Engineer: The target is holo-[acyl-carrier-protein] synthase: MILGIGTDLIEIARIARSVERYGESFLHRVYTEEEIAYCQRKKKNAAESFAARFAAKEAGAKALGTGISRGVALTEFAVTREPSGRPVLQFHGRAAEIAKAMGIARVSLSLTHTKEMAMAVVIVEGE

The starting minibinder is: MDEFERDIKELITLAAKGENPRKALDKIKESFNKYLPPKNRKFGEKYYKLMEILIKEGDEEAKKAFKSPLLILIGYLMIIVKIMRAAANQ

Folding the sequences together gives this model.
Amino acid sequence: MILGIGTDLIEIARIARSVERYGESFLHRVYTEEEIAYCQRKKKNAAESFAARFAAKEAGAKALGTGISRGVALTEFAVTREPSGRPVLQFHGRAAEIAKAMGIARVSLSLTHTKEMAMAVVIVEGE
Amino acid sequence: MDEFERDIKELITLAAKGENPRKALDKIKESFNKYLPPKNRKFGEKYYKLMEILIKEGDEEAKKAFKSPLLILIGYLMIIVKIMRAAANQ
Repeated sequence: MILGIGTDLIEIARIARSVERYGESFLHRVYTEEEIAYCQRKKKNAAESFAARFAAKEAGAKALGTGISRGVALTEFAVTREPSGRPVLQFHGRAAEIAKAMGIARVSLSLTHTKEMAMAVVIVEGE
Repeated sequence: MDEFERDIKELITLAAKGENPRKALDKIKESFNKYLPPKNRKFGEKYYKLMEILIKEGDEEAKKAFKSPLLILIGYLMIIVKIMRAAANQ
């Protein structure tokens, strides 16, 4: 049964400007080390990858009903990949505690983009 | 790029611009019928009613409010089709 759904739509250029303006401090505040390494390996497509993951984190927070607030940081929502290459969303720290308390048994993530926008959707389900 | 991916990118563009809420509503309804089994189409019904009301109001506040239900429907469509395609490949 669906316990929550979150979506987010963000301009890729907004993320690109944040990286350009704030650099490593922005990246480490928002992304895990693994996410940074993955997105930077995308070279000219790095901004798209960062934007998609930013949208995924916002969508995940919305699906939990928390938003991004005191005690829940963006790094607590981590996009990793299955062996197939499929992106998945994991919760850590406070976000993980909230997810466990909600009885979440399954997390579904989907990402897509146009030239200008990145979109993410997260659905969280119980048993 | 397959037809579903094209339809999703068009919906995302309509959501981002916010200039043509009628076209967006018609397209998401069409996409639900085109890609989802009947049991999943029902998810959209309450959102369609809300979106119709917002189109009728038509002011700046209603135009801003239209985006959220549209993104929820686009997201639901993306996830269900992804699940269906994964099951078909197994």

Analyst: All structures and outcomes here are computed predictions, with no binding measurements behind them.

Engineer: Binder G75, in helix 4, grazes target T7, M119 and V121. What does G75F do?

Analyst: The mutant is predicted to bind far worse than the starting design, which remains the parent. It has no reliable placement on the target. Glycine probably lets the helix lie close to the target's strands, leaving no room for a ring.

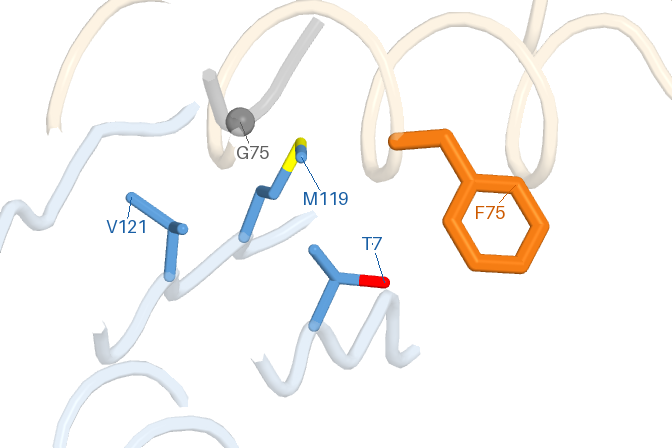
G75F overlaid on the parent's pose, with the old residue gray, the new one orange, and target T7, M119 and V121 blue. The close-ups each come from a single predicted structure, whose polar contacts are dashed; only those that persist from model to model count as bonds in the text.

Engineer: Binder I83, in the same helix, has no lasting target contact. How about I83R?

Analyst: It is far superior by the score and becomes the parent. The arginine forms a salt bridge with target E125 and a hydrogen bond with S108, which apparently outweigh the nearby positive charge of target R106. Binder F43 also gains contact with target I5, and binder L71 with target T7.

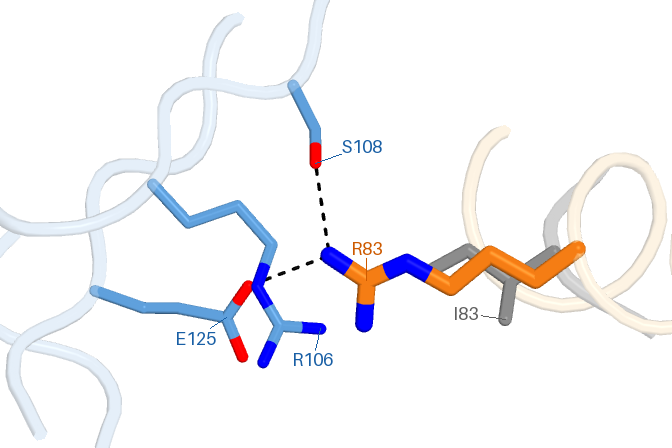
I83R with target R106, S108 and E125.

Engineer: And L71K+M78I? In helix 4, L71 rests against target T7, L9 and M119, while binder M78 covers target S110, T112, M119 and V121.

Analyst: Expect a much weaker binder. The lysine still reaches target L9 and M119 but sits near the like-charged K62, and the isoleucine only skims target S110 and T112. Elsewhere, some contacts appear, but binder F43 leaves target I5. Repulsion, lost packing or both could be responsible.

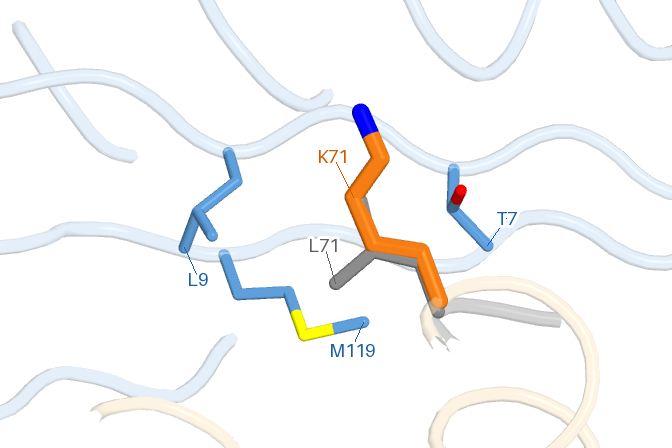
L71K with target T7, L9 and M119.

Engineer: Binder K82 lies against target R86, another positive residue, and hydrogen-bonds to the backbone of target L109. What happens with K82N?

Analyst: Predicted binding is about the same, so the parent stays. The asparagine bonds to target S110 instead, plausibly an even trade of polar contacts.

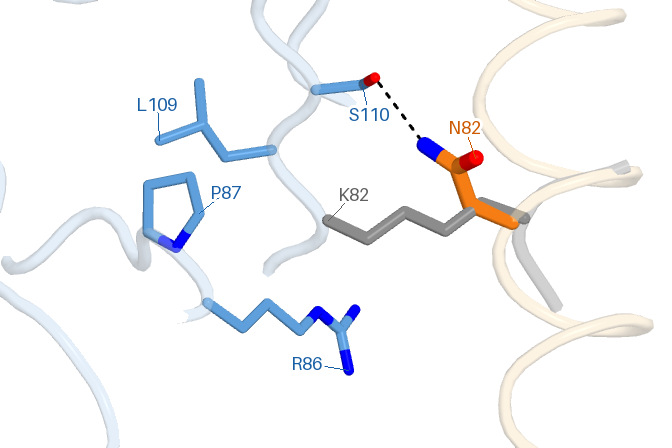
K82N with target R86, P87, L109 and S110.

Engineer: L71Y+I79A replaces the leucine over target T7, L9 and M119, and the helix 4 isoleucine nestled among target S108, L109, S110, V121 and I123. How does it fare?

Analyst: By the score, it is far inferior. The tyrosine retains only target L9, and the alanine only target I123. Both sites lose packing, which likely matters, but their shares can't be separated.

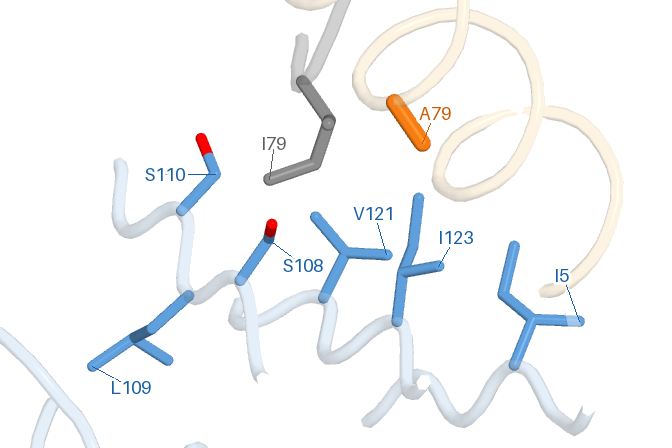
I79A with target I5, S108, L109, S110, V121 and I123.

Engineer: What about L71F alone, where the leucine meets target T7, L9 and M119?

Analyst: This mutant is predicted to bind much worse. Phenylalanine keeps target L9 and M119 but loses T7, and binder I72 comes off target I5. Hydrophobicity alone seems insufficient here: the bulky ring may disturb how the helix sits.

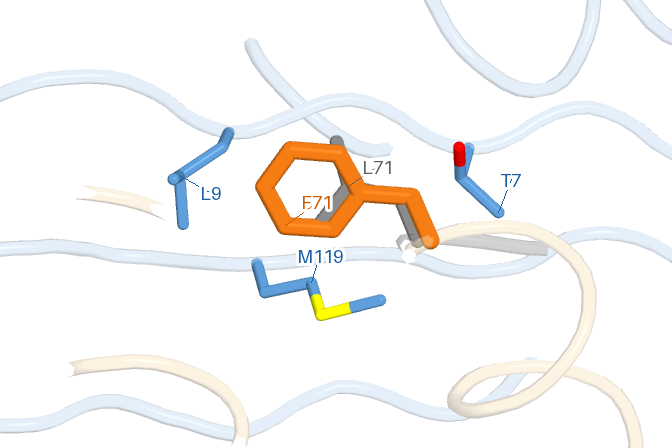
L71F with target T7, L9 and M119.

Engineer: Binder F43, in helix 3, leans on target I5. What does F43V give?

Analyst: It is expected to be a weaker binder than the parent. Valine makes no consistent target contact, probably because it is too short to span the gap.

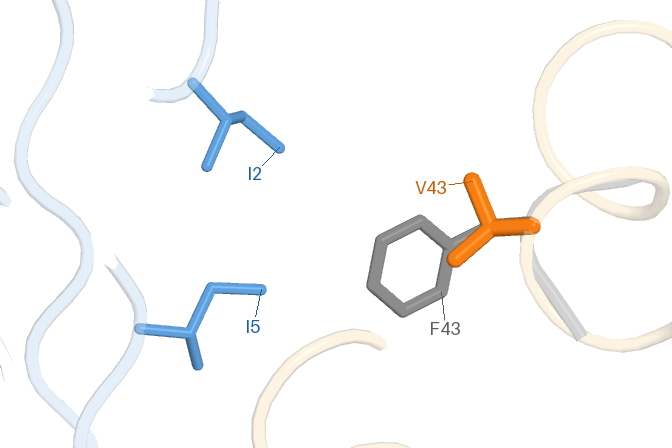
F43V with target I2 and I5.

Engineer: What if the isoleucine against target S108, L109, S110, V121 and I123 becomes its isomer, through I79L?

Analyst: Predicted binding is far worse. Leucine touches the same target residues, so the contacts don't explain it. Isoleucine's branching close to the backbone may fit better, but that is conjecture.

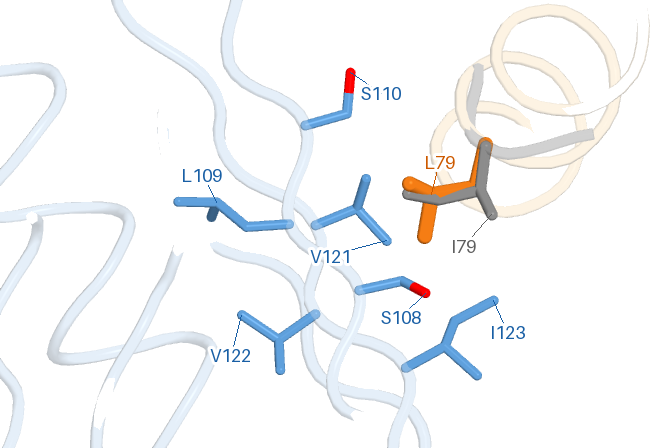
I79L with target S108 to S110 and V121 to I123.

Engineer: How does I12E+R83K compare? Binder I12, in helix 1, touches target T114 and M119, while binder R83 bonds to target S108 and E125.

Analyst: It is greatly inferior by the score, and no dependable bound arrangement emerges. Glutamate may be costly beside a hydrophobic patch, or lysine may fail to reproduce arginine's bonds. Neither edit can be singled out.

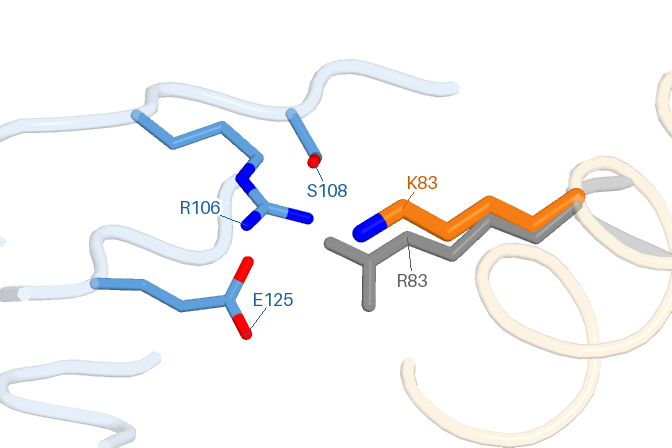
R83K overlaid on the parent's pose, with target R106, S108 and E125.

Engineer: Binder L50, in helix 3, has no regular partner on the target. What comes of L50Q?

Analyst: The mutant is predicted to bind better, so the parent now carries L50Q+I83R. Glutamine doesn't engage the target consistently either, and the contacts leave the gain unexplained.

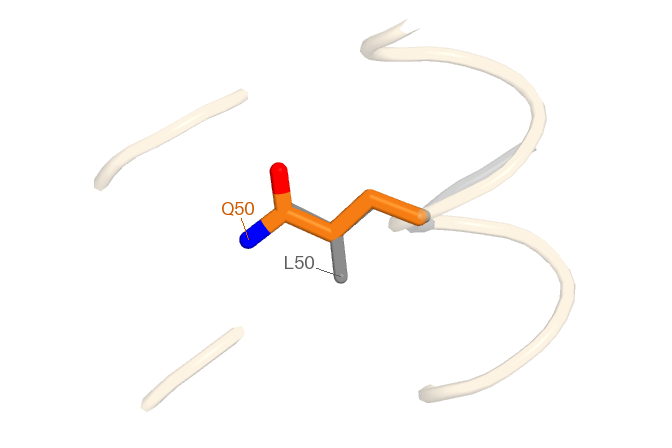
L50Q, with no target residue near enough to draw.

Engineer: On that parent, what does R83V do? The arginine sits near target R106 and bonds to S108 and E125.

Analyst: The expected result is a weaker binder. Valine finds no steady partner, and binder L71 loses target T7. Like the original isoleucine, it has neither the reach nor the charge to pair with target E125, suggesting that arginine's polar bonds matter.

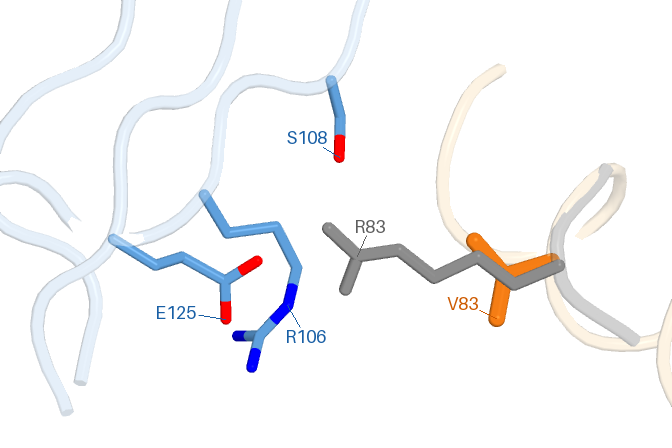
R83V with target R106, S108 and E125.

Engineer: Binder G75 now brushes target M119 and V121. How does G75F fare in this background?

Analyst: It is far inferior by the score here too, again without a trustworthy placement. The intervening edits apparently create no room for the ring.

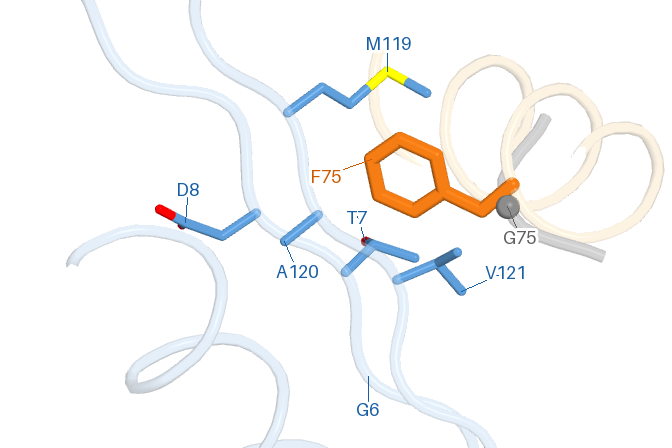
G75F with target G6 to D8 and M119 to V121.

Engineer: And K9Q+K64E? Binder K9, in helix 1, rests on target T114, while binder K64, in helix 4, has no stable target contact.

Analyst: The mutant is about level by the score, and neither edit is kept. Glutamine still meets target T114 and adds a hydrogen bond to the backbone of target H113, while the glutamate remains unengaged. The new bond may merely replace one with water.

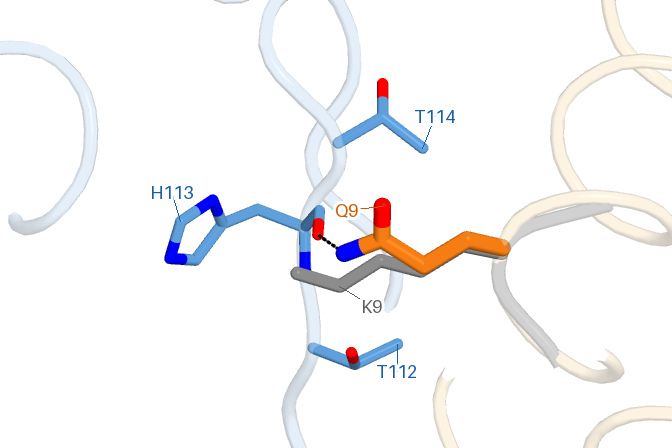
K9Q with target T112, H113 and T114.

Engineer: I72K+R83F changes the helix 4 isoleucine on target I5 and the arginine bonded to target S108 and E125. What follows?

Analyst: It is predicted to bind far worse. Lysine scarcely reaches target I5 and T7, and phenylalanine lies against target S108 without the hydrogen bond or salt bridge. Lost hydrophobic packing and lost polar bonds could both contribute.

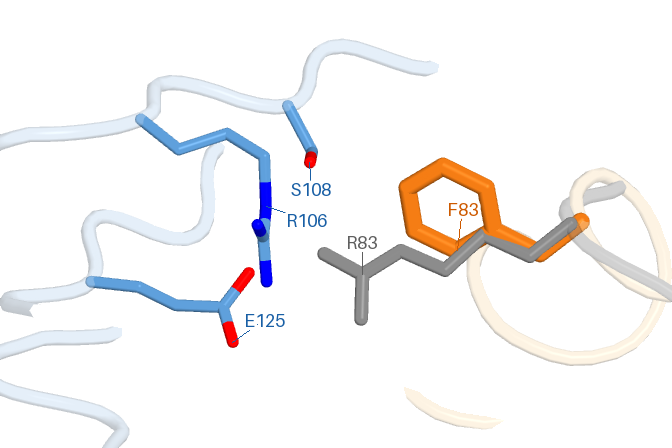
R83F with target R106, S108 and E125.

Engineer: In the current parent, K82 only lightly contacts target L109 and S110. What about K82L?

Analyst: Expected binding is essentially unchanged, and the parent stands. Leucine just grazes target R86 and L109. As with asparagine, simply removing the positive charge seems to achieve little.

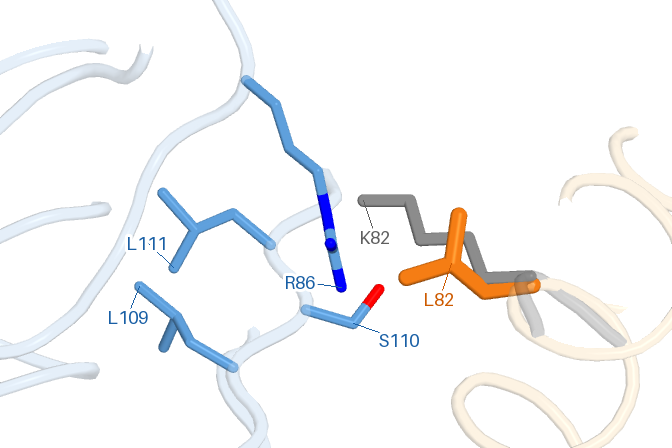
K82L with target R86, L109, S110 and L111.

Engineer: What does I12V+K82E do? The isoleucine sits against target T114 and M119, and the lysine skims target L109 and S110.

Analyst: This is expected to be a stronger binder, and it becomes the parent. Valine keeps only target T114, while glutamate hydrogen-bonds to target S110. Binder I8 gains target T112, and binder M78 exchanges target V121 for L111. A negative charge may suit the neighborhood of target R86, or the smaller valine may let helix 1 settle differently. Neither edit is isolated, so the credit belongs to the pair.

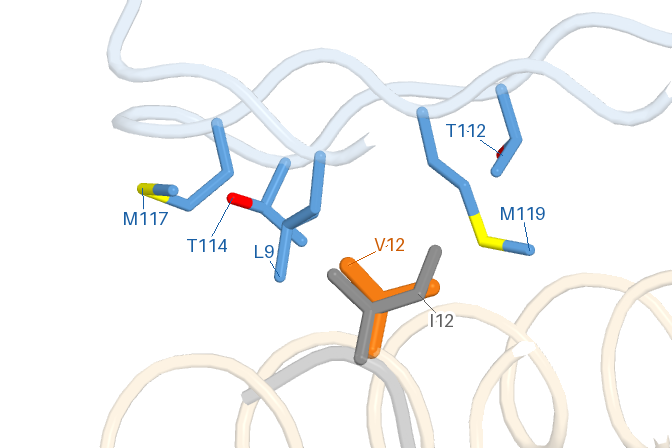
I12V with target L9, T112, T114, M117 and M119.

Engineer: Which design is best overall?

Analyst: It is I12V+L50Q+K82E+I83R, far superior to the start by the score, with a confidently predicted interface. Its sequence is: MDEFERDIKELVTLAAKGENPRKALDKIKESFNKYLPPKNRKFGEKYYKQMEILIKEGDEEAKKAFKSPLLILIGYLMIIVERMRAAANQ

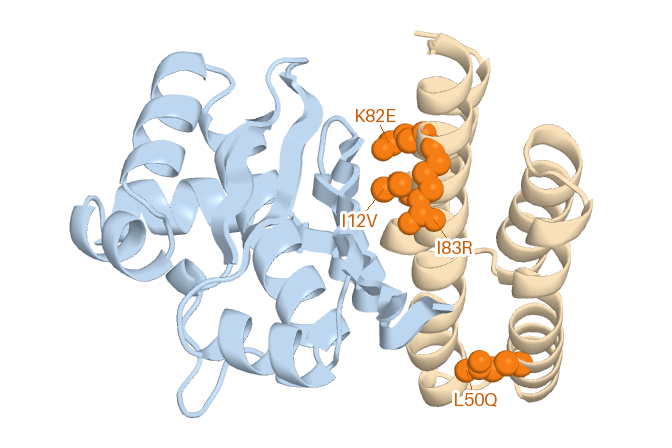
The final complex, with the target pale blue, the binder pale orange, and side chains that differ from the start as orange spheres.

Engineer: What does this target want from a binder?

Analyst: The predictions favor a helix fitted closely against the target's strands through hydrophobic side chains. Binder L71 covers target T7, L9 and M119, binder I74 meets target M119, binder M78 spans target S110 to T112 and M119, and binder I79 sits among target S108 to S110, V121 and I123. Glycine at binder position 75 appears to allow that closeness. Binder F43 and I72 cover target I5, while binder I8, K9, V12 and A16 engage target T112 to T114 and M117.

Among polar contacts, they favor arginine at binder position 83, reaching target S108 and E125. Position 82 is tolerant, with glutamate favored in combination with binder V12, and glutamine is preferred at position 50 for unclear reasons.

They argue against phenylalanine at binder positions 71 or 75, leucine at 79, and valine at 43 or 83. Charges at positions 12, 71 or 72 also look risky, though that evidence comes only from paired edits.